# Editing a minibinder against a Paracoccus monooxygenase

The target is a monooxygenase from Paracoccus, possibly just one domain of it. Its site is a helical surface that mixes charged and nonpolar side chains, and the binder is a 72-residue minibinder.

Target sequence: MQLIVRYTHADPATFRTAFDADAEDRGRNGLTLLQLWREDDGHSWALFQVGNPKAARDYLKGAAAVFAAQAGVTATDAHFVETV

Starting binder: SLSPEEKAAILARFNSFFDDVEEQFREFVAAKIEEAESEEEKEELEEFLDNFVVVLQYVRALLKMILRQLLQ

Co-folded model of the target and the binder:
């Protein structure tokens, strides 16, 4: 199971600094970064391996809002996916 | 000022505290589930645990943000 996220952010440097600092917190919730892409100055995409689906969903419900505030993220579009 | 090693040790102790709180609360709820008389009571206890964990992780994230600012 993987998680694909598109972030809408105000500033790409602020986003990247906060995103790198959040790695430990994501890891505690079973999210391992596989790839990070910049689409443009206002949008980035991340692909995560999901090791604990329950913890990852709980993280998105609560603690991810703290990351979003630090990162200047104004919208998050998240999709849990399976390999077919 | 604190060294990188001292900052890392403080953050590790912070994370261990929250890990211990979560583990103790999970053990407490597990014991209550074993004592439960009905399936409805077990489901209520499981929902209570789920909500507690979400709130606990939110509080951890907020306090860690503050802690990192103080360690700068």
């Amino acid at each position: 199971m993987q998680l694909i996220v598109r972030y809408t952010h105000a500033d790409p440097a602020t986003f990247r600094t906060a995103f790198d600092a959040d790695a430990e917190d994501r890891g505690r919730n079973g999210l391992t970064l596989l790839q990070l892409w910049r689409e443009d100055d206002g949008h980035s995409w991340a692909l995560f391996q999901v090791g604990n689906p329950k913890a990852a969903r709980d993280y998105l419900k609560g603690a991810a809002a703290v990351f979003a505030a630090q990162a200047g993220v104004t919208a998050t579009d998240a999709h849990f996916v399976e390999t077919v | 000022s604190l060294s990188p090693e001292e900052k890392a040790a403080i953050l590790a102790r912070f994370n261990s505290f929250f890990d211990d709180v979560e583990e103790q609360f999970r053990e407490f709820v597990a014991a209550k589930i074993e004592e439960a008389e009905s399936e409805e009571e077990k489901e209520e206890l499981e929902e209570f645990l789920d909500n507690f964990v979400v709130v606990l992780q939110y509080v951890r994230a907020l306090l860690k943000m503050i802690l990192r600012q103080l360690l700068q």

All structures and effects here come from comparing computed models, and none is measured. Each variant is made from the best design so far, called the parent sequence, and compared with it. Edits always refer to binder residues.

## Around the target's Asp25 and Arg28

Q: What does Lys64Gly+Arg68Val do in helix 2?

A: The variant is predicted to bind more weakly and has no reliable placement. Lys64 forms salt bridges with target Glu24 and Asp25, while Arg68 pairs with Glu24 and hydrogen-bonds to the Ala21 backbone. Neither replacement can do this, and glycine may also loosen the helix.

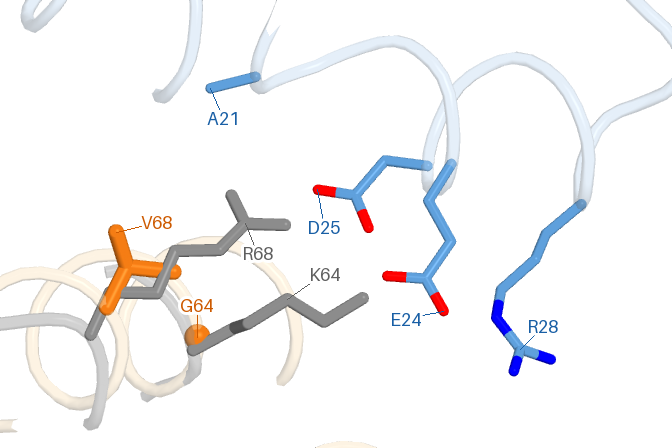
Lys64Gly+Arg68Val on the parent's pose near target Glu24 and Asp25, with old side chains gray, new ones orange and target residues blue. The close-ups each come from a single predicted structure, whose polar contacts are dashed; a bond that most other predictions lack is treated as absent in the text.

Q: How does Asn15Asp+Ala61Met, one edit in each helix, fare?

A: Predicted affinity is about unchanged, so the parent sequence stays. Asp15 still rests against target Arg28 but lacks Asn15's hydrogen bond to Glu24. Met61 keeps alanine's contacts with target Ala63 and Val66 and adds Asp25. Binder Arg68 loses its salt bridge, so gains and losses may cancel.

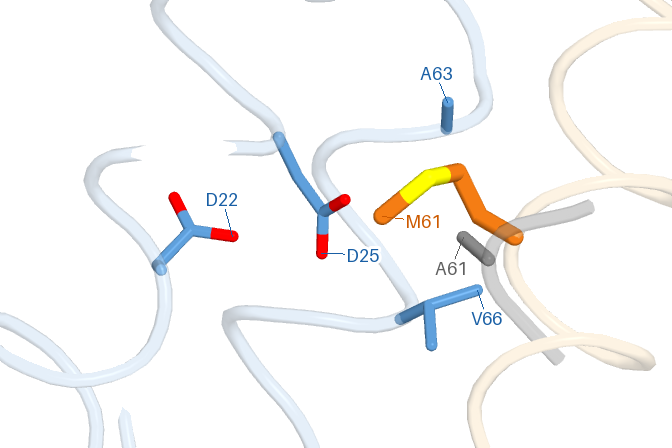
Ala61Met with target Asp25, Ala63 and Val66.

Q: What about Asn15Tyr+Ala61Leu?

A: It underperforms in silico, with no dependable binding position. A ring replaces the small amide beside target Arg28, and a branched chain replaces the methyl against Ala63 and Val66. Either could crowd the interface.

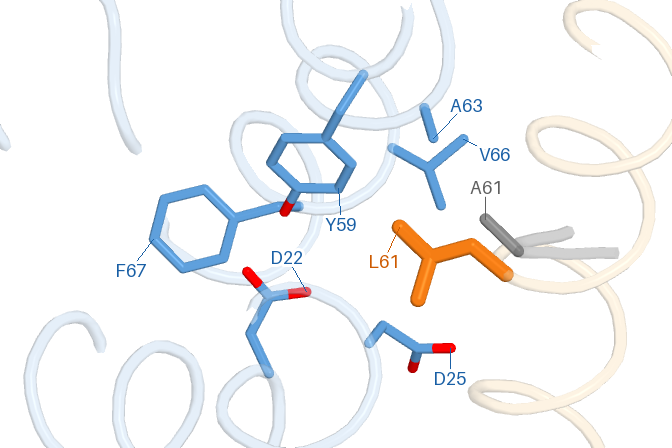
Ala61Leu with target Asp25, Ala63 and Val66.

Q: What follows from Arg60His in helix 2?

A: Predicted affinity increases, and this becomes the parent sequence. Arg60 holds a positive charge close to target Arg28, whereas the mostly neutral histidine only grazes it. Relief of repulsion probably explains the gain, which comes even though binder Leu62 loses contact with target Val66.

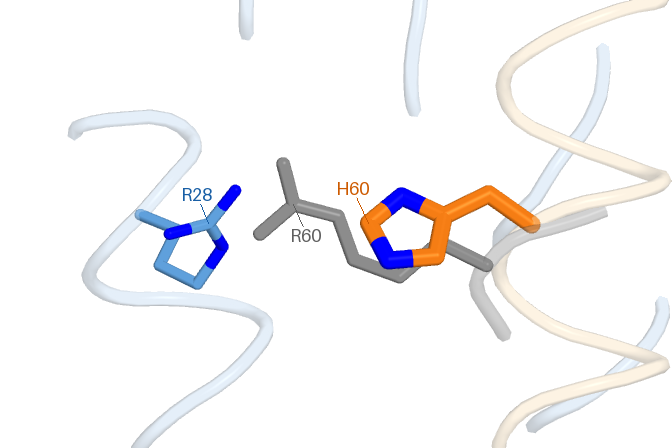
Arg60His with target Arg28.

Q: With His60 present, what does Asn15Asp+Ala61Met do?

A: The pair is now predicted to bind more tightly and is carried forward. Where Asn15 simply lies against target Arg28, Asp15 adds a salt bridge in this model, despite the nearby negative Asp25. Met61 again extends its packing to Asp25. The credit cannot be divided, but the pair's value evidently depends on position 60.

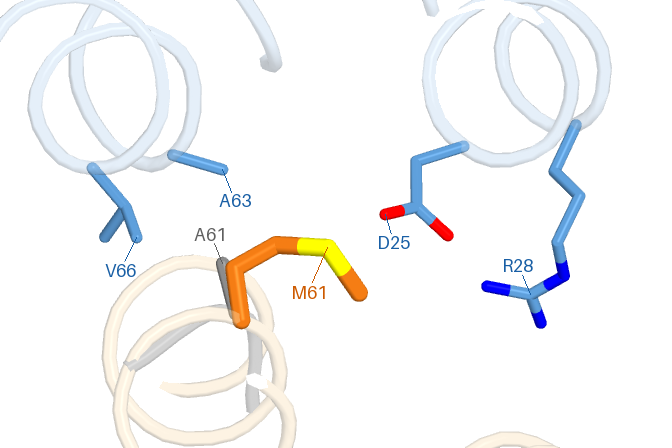
Ala61Met with target Asp25, Arg28, Ala63 and Val66.

## Along the binder's second helix

Q: What is the effect of Gln57Ile?

A: This variant outperforms by a wide margin in silico and becomes the parent sequence. Glutamine only brushes the target, but isoleucine packs against its Asp58, Tyr59, Gly62 and Ala63. Binder Val53, Met61 and Leu62 also gain contacts, suggesting that a compact nonpolar side chain here seats the whole helix.

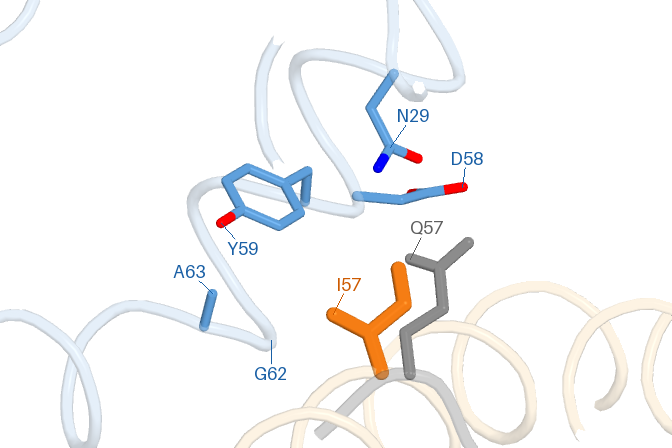
Gln57Ile with target Asp58, Tyr59, Gly62 and Ala63.

Q: How does Asp50Phe+Arg68Ser compare?

A: Predicted affinity decreases sharply, and the model cannot place the binder with confidence. Phenylalanine cannot replace Asp50's salt bridge to target Lys54. Arg68 by now only skims target Asp25, which makes position 50 the more obvious suspect, though neither edit is isolated.

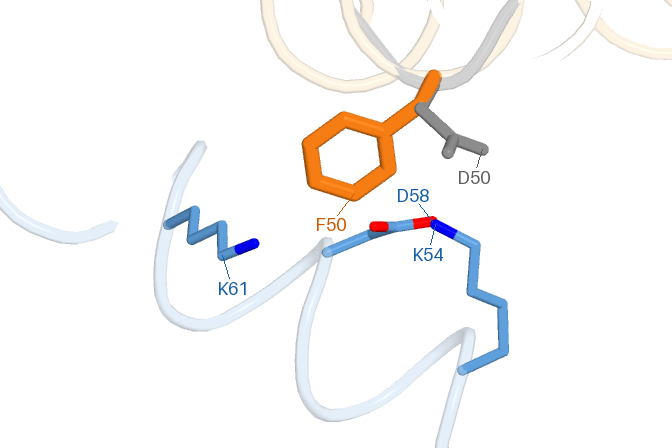
Asp50Phe on the parent's pose, with target Lys54, Asp58 and Lys61.

Q: And Leu62Met+Arg68Glu?

A: It is predicted to bind far more weakly, with an uncertain placement. Methionine could plausibly mimic leucine's packing on target Val66. Glu68, however, puts a negative charge near target Asp25, so repulsion is a reasonable but unproven explanation.

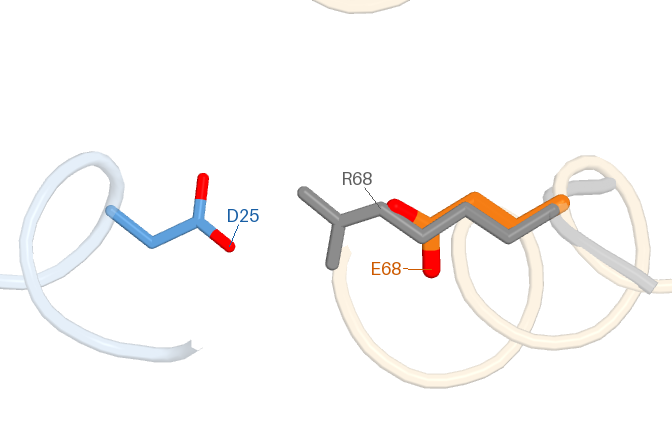
Arg68Glu on the parent's pose, with target Asp25.

## The Arg28 flank and the patch around Gly62

Q: What happens with Asp15Trp in helix 1?

A: Predicted affinity falls steeply. Aspartate sits against target Arg28, while tryptophan finds no lasting contact. Binder Val53 and Met61 also lose contact with target Asp58 and Tyr59, respectively. Losing the small, charged partner for Arg28 seems to disturb helix 2 as well.

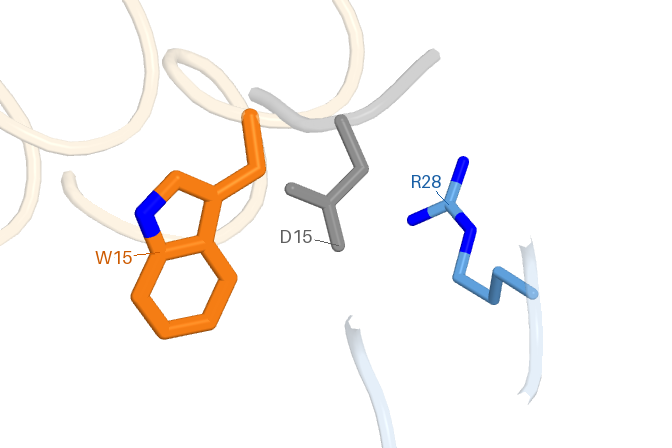
Asp15Trp with target Arg28.

Q: What does Ile57Ser do in helix 2?

A: The variant underperforms in silico. Serine hydrogen-bonds to the backbone of target Ala63 but gives up isoleucine's broad packing, and binder Met61 and Leu62 lose contacts too. The polar bond apparently cannot repay the lost nonpolar surface.

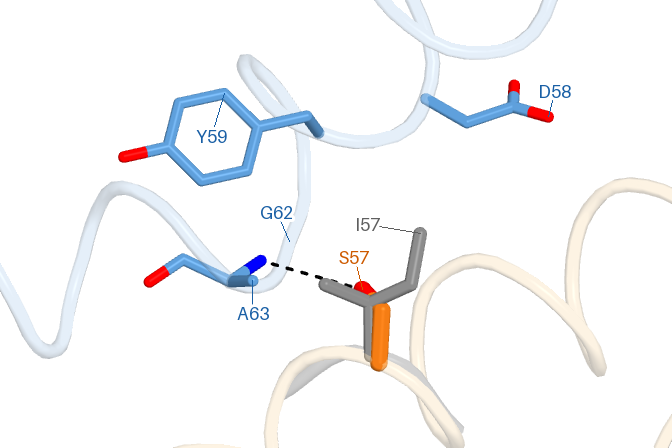
Ile57Ser with target Asp58, Tyr59, Gly62 and Ala63.

Q: How does Leu62Arg, in the same helix, fare?

A: Predicted affinity holds about level, and the edit is not kept. Arginine lies against target Val66 as leucine does, although binder Met65 loses that contact. Arginine's hydrocarbon stem probably suffices, leaving its charged tip in solvent.

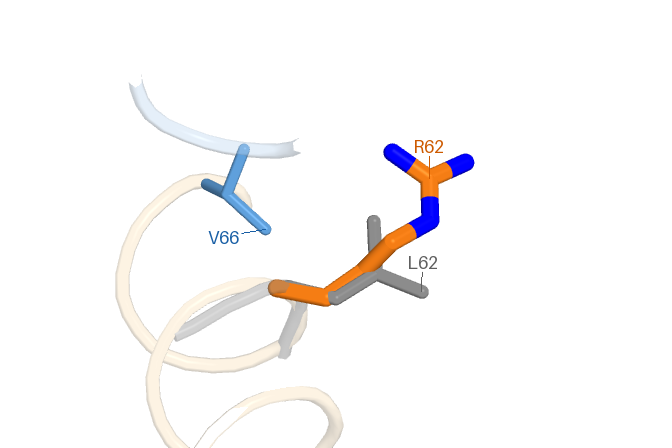
Leu62Arg with target Val66.

Q: What comes of Asp19Val in helix 1?

A: It performs much like the parent sequence in silico, and Asp19 stays. The salt bridge to target Arg28 gives way to a glancing contact, and binder Asp15 and Asp50 come near like charges. The contacts do not explain why this costs so little, though Asp15 may be partner enough for Arg28.

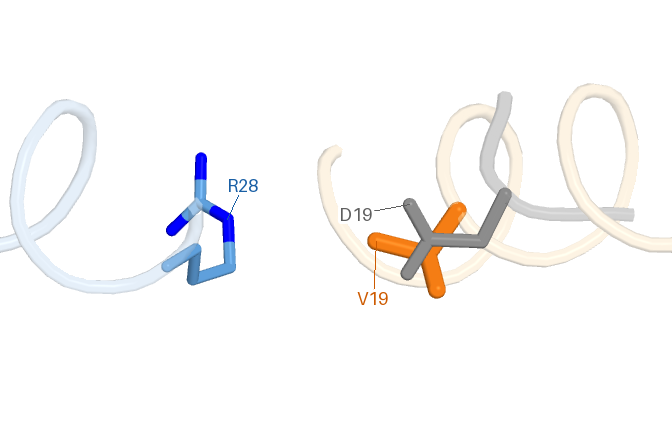
Asp19Val with target Arg28.

Q: What is the result of Ile57Glu+Leu62Ile in helix 2?

A: Predicted binding is much weaker, and no trustworthy arrangement emerges. Glutamate brings a negative charge to the spot where Ile57 packs against target Asp58 and Tyr59. That seems the likelier cause, since position 62 tolerates arginine, but a branched Ile62 beside target Val66 may contribute.

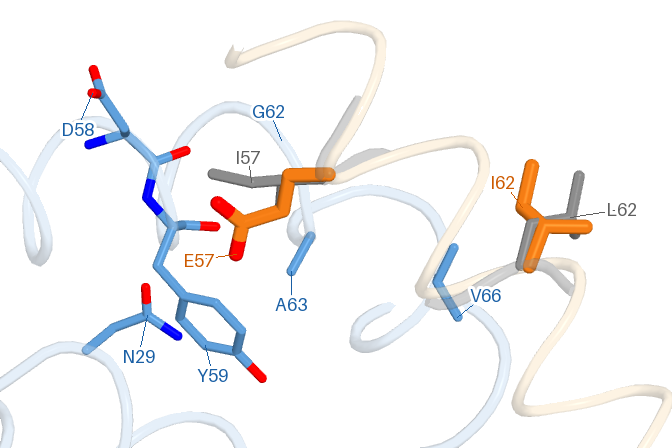
Ile57Glu+Leu62Ile on the parent's pose, with target Asp58, Tyr59, Ala63 and Val66.

Q: How about Asp50Glu+Ile57Phe?

A: The pair underperforms badly in silico, leaving the binder's position unresolved. Glutamate keeps the charge that pairs with target Lys54 but changes its reach. Phenylalanine is nonpolar like isoleucine, yet may be too large for the space beside target Gly62 and Ala63. Either edit could be responsible.

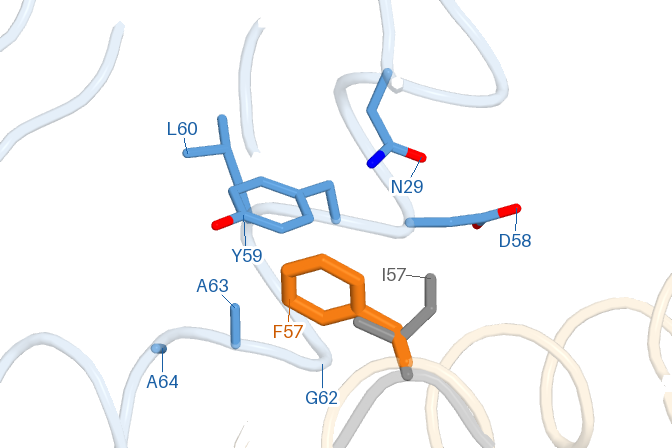
Ile57Phe on the parent's pose, with target Tyr59, Gly62 and Ala63.

## Side chains facing the target's Asp58, Arg28 and Asp25

Q: What does Arg26Phe do in helix 1?

A: Predicted affinity drops greatly, and the complex has no convincing geometry. Arg26 makes only marginal contact with target Asp58, so contacts alone do not account for this. Its charge may help at a distance, or it may support the binder's fold.

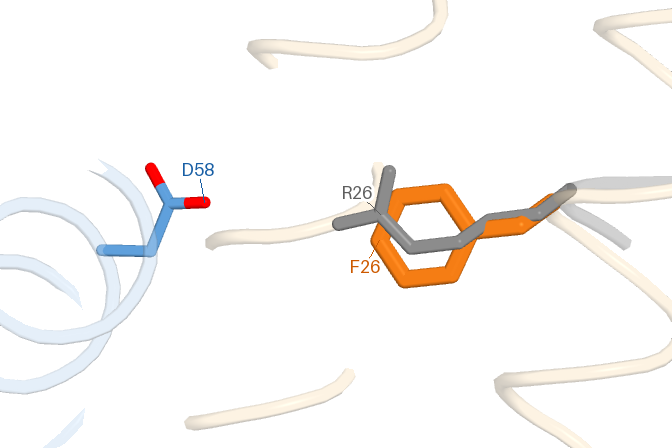
Arg26Phe on the parent's pose, with target Asp58.

Q: What is the effect of Asp15Val?

A: The variant is predicted to bind much more weakly. Valine hardly reaches target Arg28, and a new backbone hydrogen bond between binder Tyr58 and target Gly62 does not compensate. Since both valine and tryptophan do poorly here, polarity probably matters beyond size alone.

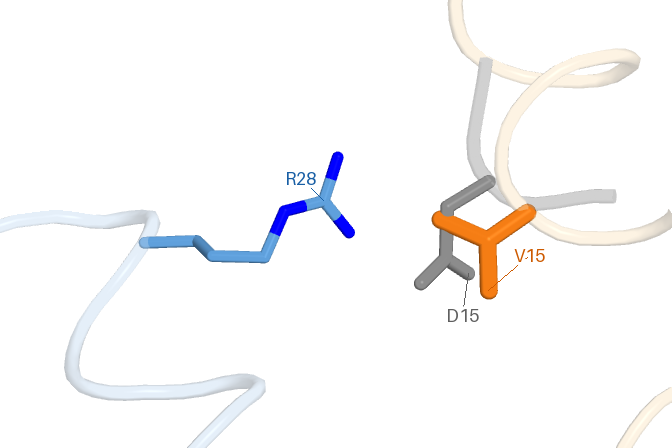
Asp15Val with target Arg28.

Q: How does Met61Glu in helix 2 compare?

A: A large decrease in predicted affinity follows, with no settled placement. Methionine packs against target Asp25, Tyr59, Ala63 and Val66. Glutamate would probably bury a charge among mostly nonpolar neighbors and repel Asp25.

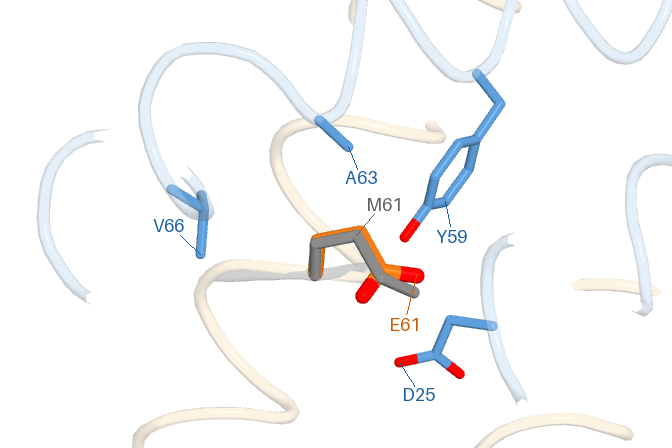
Met61Glu on the parent's pose, with target Asp25, Tyr59, Ala63 and Val66.

## What this target wants from a binder

The best design overall carries Asn15Asp+Gln57Ile+Arg60His+Ala61Met. It is predicted to bind far more tightly than the start, with a confidently modelled interface.

Final binder: SLSPEEKAAILARFDSFFDDVEEQFREFVAAKIEEAESEEEKEELEEFLDNFVVVLIYVHMLLKMILRQLLQ

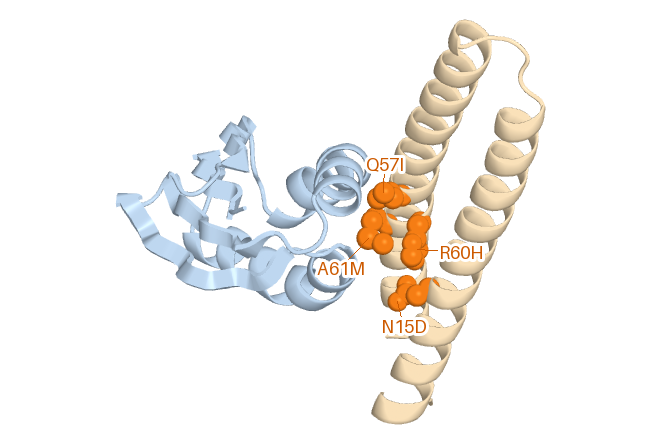
The whole final complex, with the target pale blue, the binder pale orange and side chains that differ from the start as orange spheres.

The predictions favor a nonpolar face on helix 2. Binder position 57 does best with isoleucine, against target Asp58, Tyr59, Gly62 and Ala63. Position 61 suits methionine, which spans target Asp25 to Val66, though its benefit appears only alongside Asp15 and His60. Binder Val53, Val54, Tyr58, Leu62 and Met65 extend this face, with position 62 also accepting arginine.

Around that face, the models favor a small polar or acidic residue at 15 and a mostly neutral one at 60, both beside target Arg28. Binder Arg26 is worth keeping. So, less certainly, are Asp50 opposite target Lys54 and Lys64 and Arg68 near target Asp25, which change only in paired edits. Asp19's salt bridge appears dispensable.

The predictions argue against nonpolar residues at 15, a positive charge at 60, an acid at 61 and a small polar residue at 57, where an acid or an aromatic ring is also suspect.